The starting design is a 118-residue nanobody set against a bacterial protein of the C_GCAxxG_C_C family.

Target sequence: MSTTEIQSERDEKIKDCLIKSRNCAQTSFAILQEQFGLDGDRVLKALTAFPGIALRCETCGAVTGGMMALGLVFGREELDDEQGFQTALVAARTFCQRFEQELGSTMCGDIQESKFGRKFDLVDPEQLAAWEAANPVDKCSAVVSTGVRIAAEIIAESRQG

Starting sequence: QVQLQESGGGLVQAGGSLRLSCAASGSISGFLLMGWYRQAPGKEREFVAAINFLGKTGYADSVKGRFTISRDNAKNTVYLQMNSLKPEDTAVYYCAVGRGPFGPADYWGQGTQVTVSS

Computed backbone of the complex, before any changes:
């Protein structure tokens, strides 16, 4: 199966999961968890309120979900493991740099402004109705796909060395 | 799976009032948004009013000050009190509930007709 076919199948799973879960952070993590066999069910649970950091238009759920997957791969289990901290920090900063290069920001509000021309407070019923009318699924699944691809590339690069 | 049944529609004179009810067959306390949409003949379905899981309400500009949404979680019911009705409010009113911000409402009712005579 070619790289393009693998990415296309993953993108379909991402869209389906986003529609089912209504959660970009959990979708991002769940797809990476499946692809890499990560033992992270408790992390999936912990990510429940992470889209936009409680829907406040802060850090994008594709970023927080991706970084949790990177944490399971590169993170330390001992708080005094200085090399483990540096290794995880390098992976996380690489992710954020690549994400910013492609999408302009790691912040949900900036990405919304770029994709929709405005920000939305998704716990406000009027703004949520406006959001739903703007057909958000394709735009949001593309953002999640970008984050998942970047995280997957970082993990794959580390396993080749 | 949740089924939604609207009631309370009908024919009313301009300036009158109606109260719509939406009874759910299952728990609605876990849904992010519960609300009402309407569709007049030849027009697209439009947002009317919604209430979120925190109890915050929101309304379309055309109905603010005249319509009030509320809910009774113990009865799994959402209400829309419609006062000072205008002929422009004539439409089929749909109850809807949704789990989150990425996609259309998960469940829709069959609709109830509201007709406001001039």
């Amino acid at each position: 199966m070619s790289t393009t076919e693998i990415q296309s199948e993953r993108d379909e799973k991402i869209k389906d999961c986003l529609i089912k879960s209504r959660n970009c952070a959990q979708t991002s993590f769940a797809i990476l968890q499946e692809q890499f066999g990560l033992d992270g069910d408790r992390v999936l649970k912990a990510l429940t309120a992470f889209p936009g950091i409680a829907l406040r238009c802060e850090t994008c759920g594709a970023v927080t979900g991706g970084m949790m997957a990177l944490g399971l791969v590169f993170g330390r289990e001992e708080l005094d493991d200085e090399q483990g901290f540096q290794t995880a920090l390098v992976a996380a900063r690489t992710f954020c740099q690549r994400f910013e290069q492609e999408l302009g920001s790691t912040m949900c509000g900036d990405i919304q402004e770029s994709k929709f021309g405005r920000k939305f407070d998704l716990v406000d019923p009027e703004q949520l109705a406006a959001w739903e009318a703007a057909n958000p699924v394709d735009k949001c699944s593309a953002v999640v796909s970008t984050g998942v691809r970047i995280a997957a590339e970082i993990i794959a690069e580390s396993r080749q060395g | 799976q949740v089924q939604l049944q609207e009631s309370g529609g009908g024919l009313v004179q301009a300036g009158g009032s109606l109260r719509l009810s939406c009874a759910a067959s299952g728990s609605i306390s876990g849904f992010l948004l519960m609300g009402w949409y309407r569709q007049a003949p030849g027009k697209e379905r439009e947002f009317v009013a919604a209430i979120n899981f925190l109890g915050k309400t929101g309304y379309a500009d055309s109905v603010k000050g005249r319509f009030t949404i509320s809910r009774d979680n113990a009865k799994n019911t959402v209400y829309l009190q419609m006062n000072s009705l205008k002929p422009e409010d004539t439409a089929v009113y749909y109850c809807a509930v949704g789990r989150g911000p990425f996609g259309p409402a998960d469940y829709w009712g069959q609709g109830t007709q509201v007709t406001v005579s001039s």

All structures and binding effects here are computed, not measured, and may be mistaken. Residues are numbered sequentially along each chain, not by an antibody scheme.

In the binder's CDR3 loop, Phe102 sits among target Leu18, Arg22, Trp131 and Cys140. Target Arg22 also hydrogen-bonds to the loop's backbone and forms a salt bridge with binder Asp106. In CDR2, binder Asn52, Lys56 and Tyr59 follow the target from Val123 to Glu126. Binder Leu33, in CDR1, rests on target Pro125 and Leu128, while framework residues Phe47 and Lys64 meet target Ala129 and Glu126, respectively.

## Trial 1: position 106

With serine in place of Asp106, the design ranks better. The salt bridge to target Arg22 dwindles to a glancing contact and binder Leu33 leaves target Leu128, but binder Phe102 now reaches target Pro136 and Val137. That fuller packing may outweigh the lost charge pair. This becomes the running best.

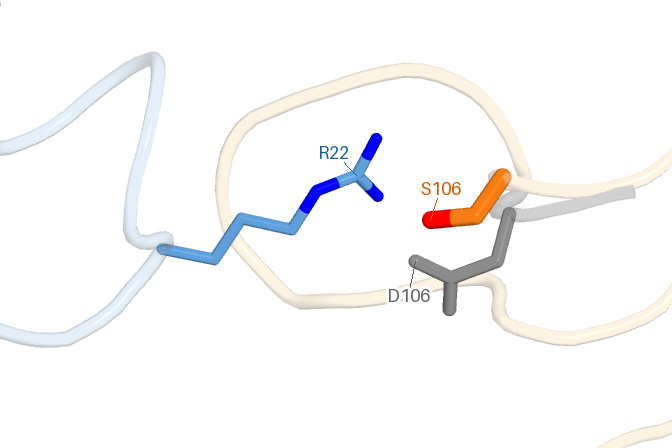
Serine (orange) in place of Asp106 (gray) beside target Arg22 (blue), with the old binder laid onto the new pose. These views use one predicted model apiece and draw its polar contacts as dashes; only those that persist from model to model count as bonds in the text.

## Trial 2: position 98

Leucine in place of Gly98 ranks worse and is dropped. Glycine only grazes target Arg22, whereas leucine lies against target Leu128. Binder Arg99 loses both its packing there and its salt bridge to target Glu132, so the added bulk seems to displace a useful neighbor.

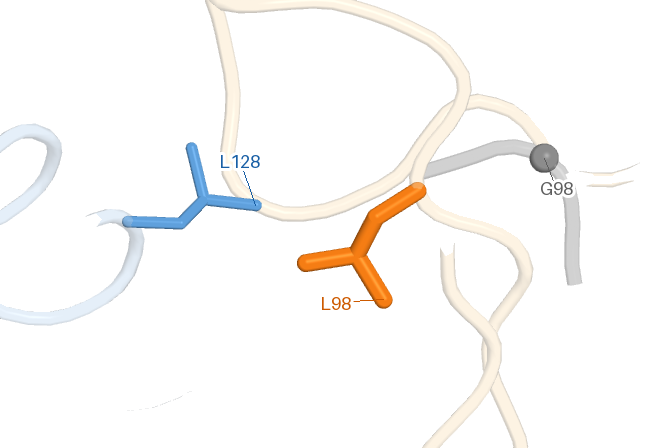
Leucine in place of Gly98, with target Leu128.

## Trial 3: position 59

Valine in place of Tyr59 ranks worse than the running best. The backbone hydrogen bond to target Glu126 survives, but binder Lys64 loses its salt bridge to that glutamate. The tyrosine may help keep the pair aligned, and it stays.

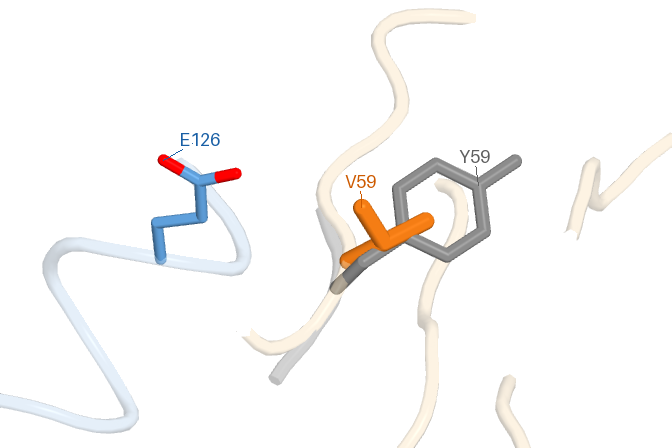
Valine in place of Tyr59, with target Glu126.

## Trial 4: positions 33, 56, 101 and 102

This trial puts glycine in place of Leu33, histidine in place of Lys56, alanine in place of Pro101 and tyrosine in place of Phe102. It ranks far worse and is discarded. The original residues pack against target Pro125, Leu122 and Trp131 and pair with target Asp124. Trimming that packing could be costly, but the variant has no reliable pose and no single change can be blamed.

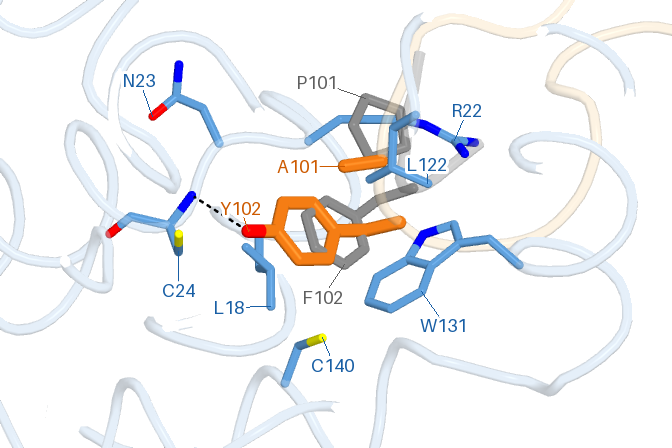
Tyrosine in place of Phe102 and alanine in place of Pro101, with target residues including Leu18, Arg22, Leu122 and Trp131.

## Trial 5: positions 52, 58 and 102

Valine in place of Asn52, tyrosine in place of Gly58 and aspartate in place of Phe102 together rank far worse, so the running best stands. Valine cannot reproduce asparagine's hydrogen bond to the backbone of target Val123, and aspartate brings charge to a largely nonpolar site. Either might matter, though the new placement is too uncertain to tell.

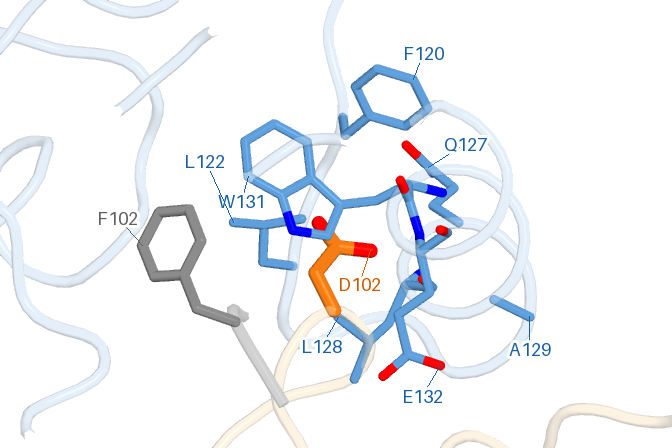
Aspartate in place of Phe102, laid onto the earlier design's pose, with target residues including Leu122, Leu128, Trp131 and Glu132.

## Trial 6: position 103

The design ranks worse with lysine in place of Gly103, and the change is set aside. Lysine lies along target Ile19, Lys20 and Arg22 and hydrogen-bonds to the backbone of Lys20. However, the binder's backbone bonds from positions 103 and 104 to target Arg22 disappear. In this setting they appear worth more than the new contacts.

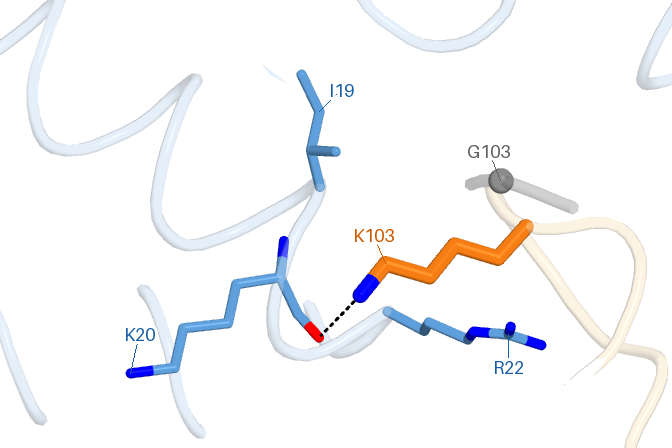
Lysine in place of Gly103, with target Ile19, Lys20 and Arg22.

## Trial 7: position 32

Glycine in place of Leu32 ranks worse and is not kept. Leucine's contact with target Val123 vanishes and the binder shifts. Binder Lys56 loses its salt bridge to target Asp124, and binder Asp61 approaches the like-charged target Glu126. Although other contacts form, a hydrophobic side chain here seems to help seat the binder.

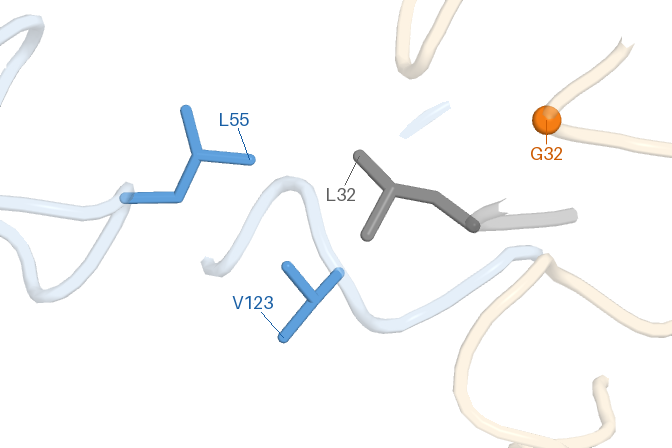
Glycine in place of Leu32, with target Leu55 and Val123.

## Trial 8: positions 100, 103 and 106

With serine in place of Gly100, aspartate in place of Gly103 and histidine in place of Ser106, the design ranks far worse. All three original residues lie by target Arg22, with binder Gly103 bonding to it through the backbone. Losing two glycines may restrict the loop's shape, but no dependable pose is available to check this. The running best is unchanged.

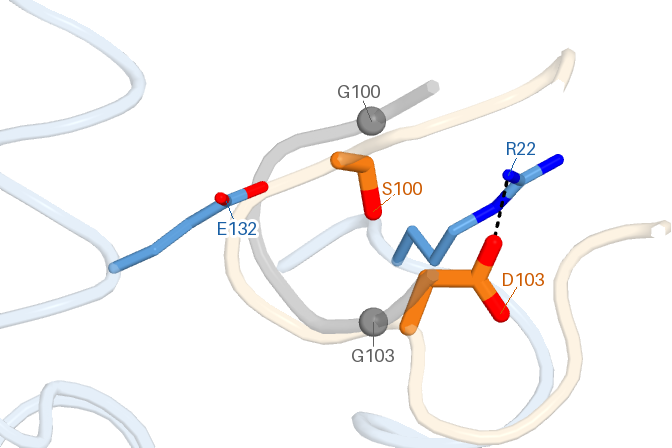
Serine in place of Gly100 and aspartate in place of Gly103, with target Arg22 and Glu132.

## Trial 9: positions 51, 58, 102 and 104

The changes are tyrosine in place of Ile51, glutamine in place of Gly58, leucine in place of Phe102 and aspartate in place of Pro104. The set ranks far worse and is dropped. It enlarges two residues that skim target Pro125, removes the ring against target Trp131 and replaces a proline whose backbone bonds to target Arg22. With the pose unresolved, the cause stays open.

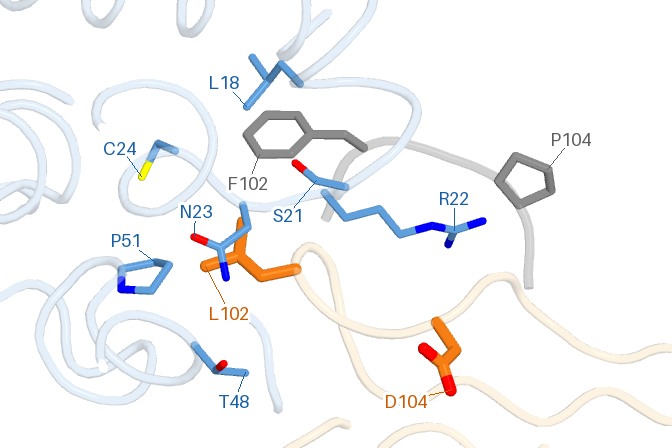
Leucine in place of Phe102 and aspartate in place of Pro104, laid onto the earlier design's pose, with target residues including Leu18 and Arg22.

## Trial 10: position 50

Proline in place of Ala50 ranks far worse, so alanine stays. Both touch target Pro125, but with proline, binder Tyr59 loses its backbone bond to target Glu126 and binder Pro101 stops packing against target Trp131. Proline is rigid and lacks a backbone NH, so it may distort the strand leading into CDR2.

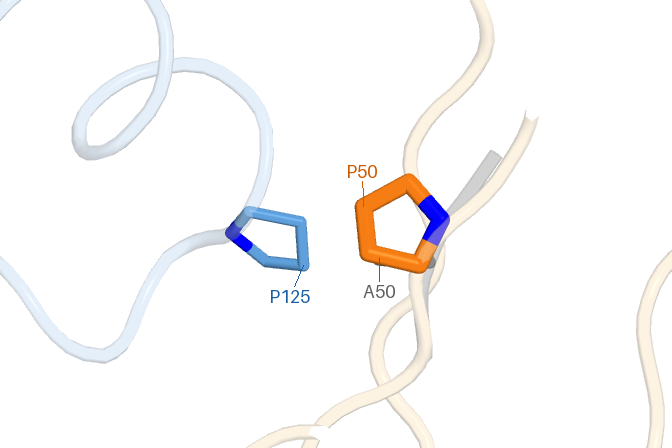
Proline in place of Ala50, with target Pro125.

## Trial 11: position 102

Tyrosine in place of Phe102 ranks about level with the running best, which is retained. The ring keeps its contacts with target Leu18, Arg22, Trp131, Val137 and Cys140, losing only Pro136. The site apparently accepts either aromatic residue, so this change alone is unlikely to explain trial 4.

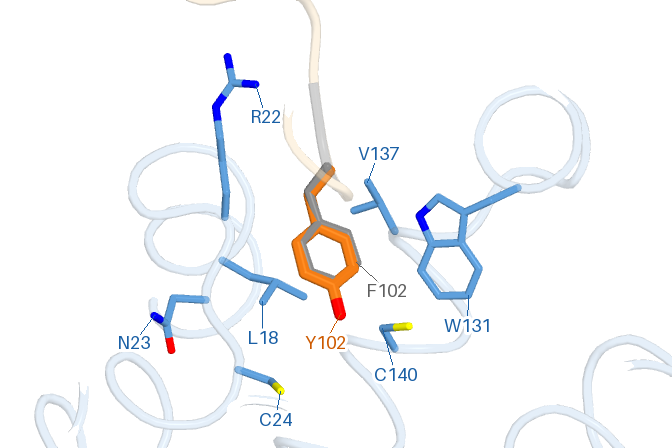
Tyrosine in place of Phe102, with target residues including Leu18, Arg22, Trp131, Val137 and Cys140.

## Trial 12: positions 58, 59 and 105

Combining phenylalanine in place of Gly58, lysine in place of Tyr59 and leucine in place of Ala105 ranks far worse, and none is carried forward. In the running best, the glycine brushes target Pro125 and Glu126, the tyrosine's backbone bonds to Glu126, and the alanine skims target Arg22. Crowding at the two small positions is plausible, but the variant cannot be placed with confidence.

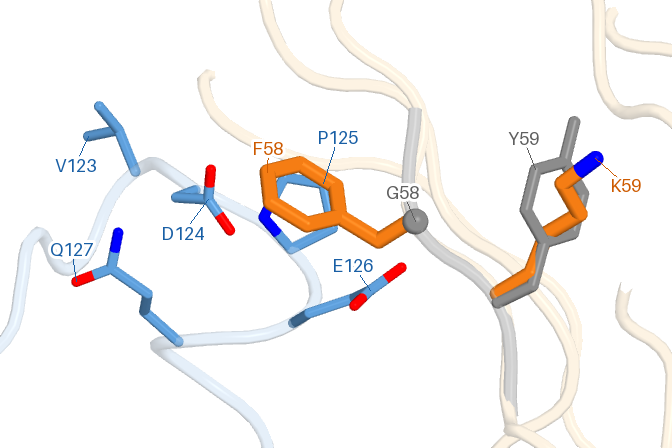
Phenylalanine in place of Gly58 and lysine in place of Tyr59, laid onto the earlier design's pose, with target Val123 through Gln127.

## Trial 13: positions 33, 56, 59 and 103

Here the binder has tyrosine in place of Leu33, glutamate in place of Lys56, asparagine in place of Tyr59 and tryptophan in place of Gly103. It ranks far worse and is discarded. The old residues meet target Pro125, Asp124, Glu126 and Arg22, respectively. Glutamate could turn the attraction to target Asp124 into repulsion, but four changes and no trustworthy pose leave that a guess.

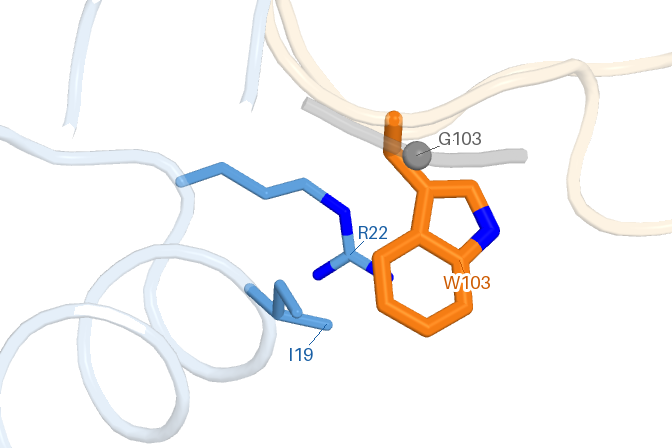
Tryptophan in place of Gly103, with target Ile19 and Arg22.

## Trial 14: position 102

On its own, aspartate in place of Phe102 ranks worse and is dropped. It still touches target Leu18, Arg22 and Cys140 but misses Trp131, Pro136 and Val137. Binder Pro101 also stops packing against target Leu122 and Trp131. A short, charged side chain probably fills this site poorly, and a new hydrogen bond from binder Tyr37 to target Glu132 does not compensate.

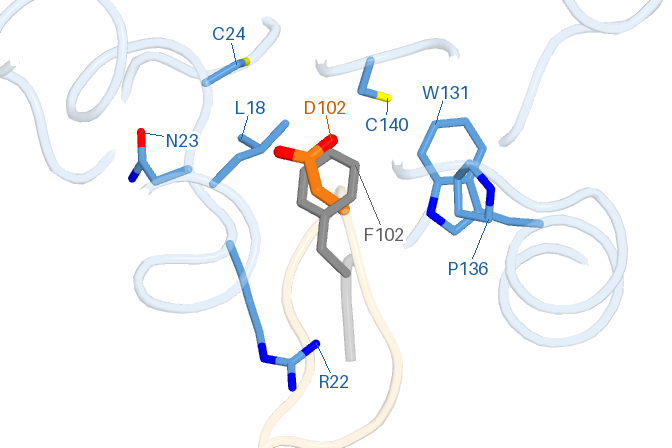
Aspartate in place of Phe102, with target residues including Leu18, Arg22, Trp131, Pro136 and Cys140.

## Trial 15: positions 34, 99 and 102

Valine in place of Met34, lysine in place of Arg99 and tyrosine in place of Phe102 together rank better, and all enter the running best. Neither residue at binder position 34 steadily touches the target. Lysine preserves arginine's packing against target Leu128 and its salt bridge to target Glu132. Tyrosine keeps the ring's contacts, and its backbone bonds to target Arg22. Such similar contacts do not clearly explain the gain. Since tyrosine alone is about neutral, the other changes probably contribute.

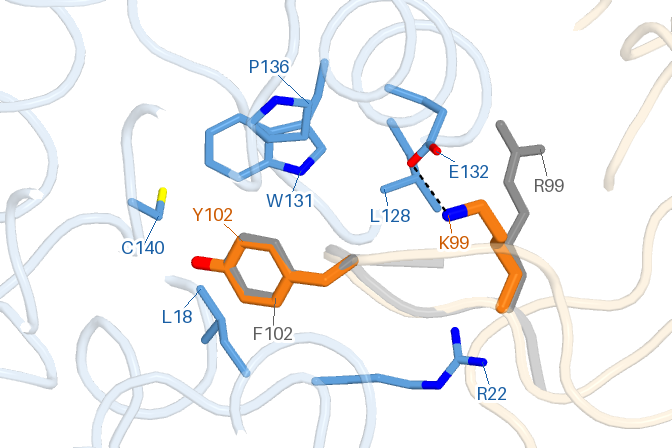
Tyrosine in place of Phe102 and lysine in place of Arg99, with target residues including Arg22, Leu128, Trp131 and Glu132.

## Trial 16: positions 32, 56, 103 and 106

This trial puts phenylalanine in place of Leu32, tryptophan in place of Lys56, lysine in place of Gly103 and aspartate in place of Ser106. It ranks better and becomes the running best.

Phenylalanine meets target Leu128, where leucine meets Val123. Tryptophan trades the salt bridge to target Asp124 for packing across Val123, Asp124 and Pro125. Lysine gives up glycine's backbone bond to target Arg22 and lies against that residue despite their like charges, while aspartate replaces serine's hydrogen bond to it with a salt bridge. Binder Gly100 and Tyr102 gain backbone bonds to target Arg22 and Glu132, respectively, and binder Lys99 loses its salt bridge.

Binder Lys103 and Asp106 each fare worse than the alternative in trials 6 and 1, so context may matter: the aspartate could offset the lysine's charge. Alternatively, the new aromatic packing may outweigh their cost. No change is isolated.

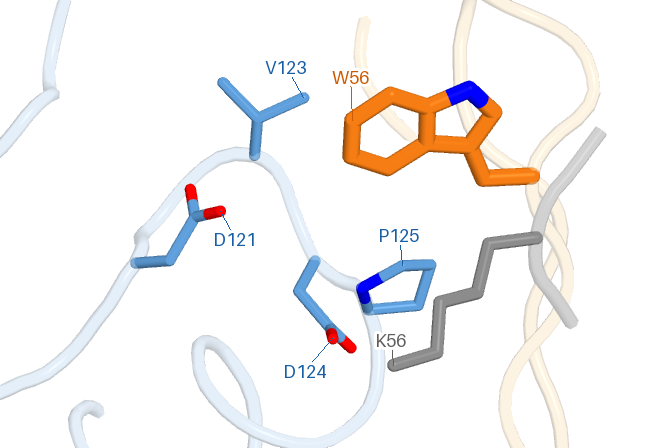
Tryptophan in place of Lys56, with target Asp121, Val123, Asp124 and Pro125.

## Trial 17: positions 52, 100 and 106

With glutamine in place of Asn52, threonine in place of Gly100 and glutamate in place of Asp106, the design ranks far worse and is not kept. The asparagine bonds to the backbone of target Val123, and the glycine and aspartate both hold target Arg22. Longer or branched side chains may upset that geometry, though the variant's pose is too doubtful to confirm it.

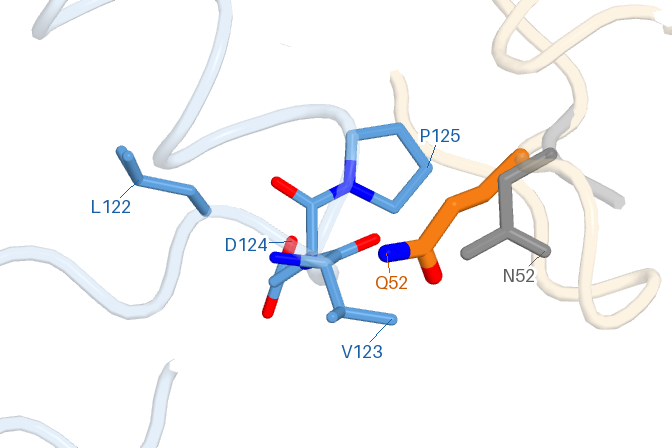
Glutamine in place of Asn52, laid onto the earlier design's pose, with target Leu122 through Pro125.

## The final design

The overall best is the design from trial 16, which ranks far better than the start and has a confidently predicted interface. It differs from the start by Phe32, Val34, Trp56, Lys99, Tyr102 and Lys103, with position 106 back to aspartate.

Final sequence: QVQLQESGGGLVQAGGSLRLSCAASGSISGFFLVGWYRQAPGKEREFVAAINFLGWTGYADSVKGRFTISRDNAKNTVYLQMNSLKPEDTAVYYCAVGKGPYKPADYWGQGTQVTVSS

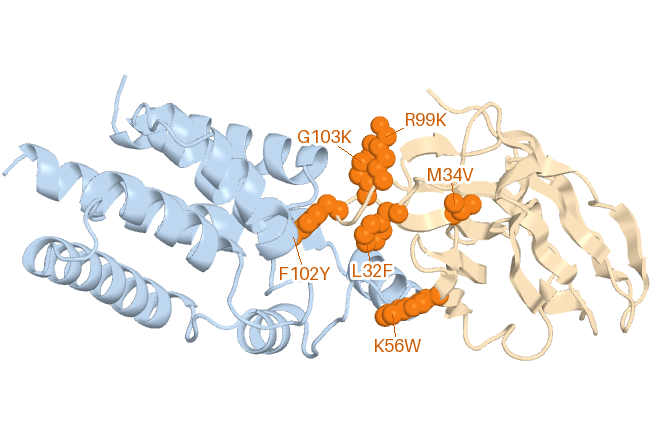
The final complex, with the target pale blue, the binder pale orange and side chains that differ from the start as orange spheres.

## What this target wants

The predictions favor phenylalanine or tyrosine at binder position 102, filling the site lined by target Leu18, Arg22, Trp131, Val137 and Cys140, with binder Pro101 packed alongside. They also favor a CDR3 backbone that hydrogen-bonds to target Arg22. A salt bridge from binder position 106 appears optional, and lysine at 103 succeeds only alongside other changes.

Along target Val123 to Ala129, the best-ranked design places hydrophobic side chains at binder positions 32, 33, 47 and 56. It retains binder Asn52 for the backbone of target Val123, and binder Tyr59 and Lys64 for target Glu126.

As single changes to the binder, the predictions disfavor proline at 50 most strongly, and also glycine at 32, valine at 59, leucine at 98, aspartate at 102 and lysine at 103. Replacing binder Asn52 or enlarging Gly58 or Gly100 also looks risky, though that evidence comes only from combined changes.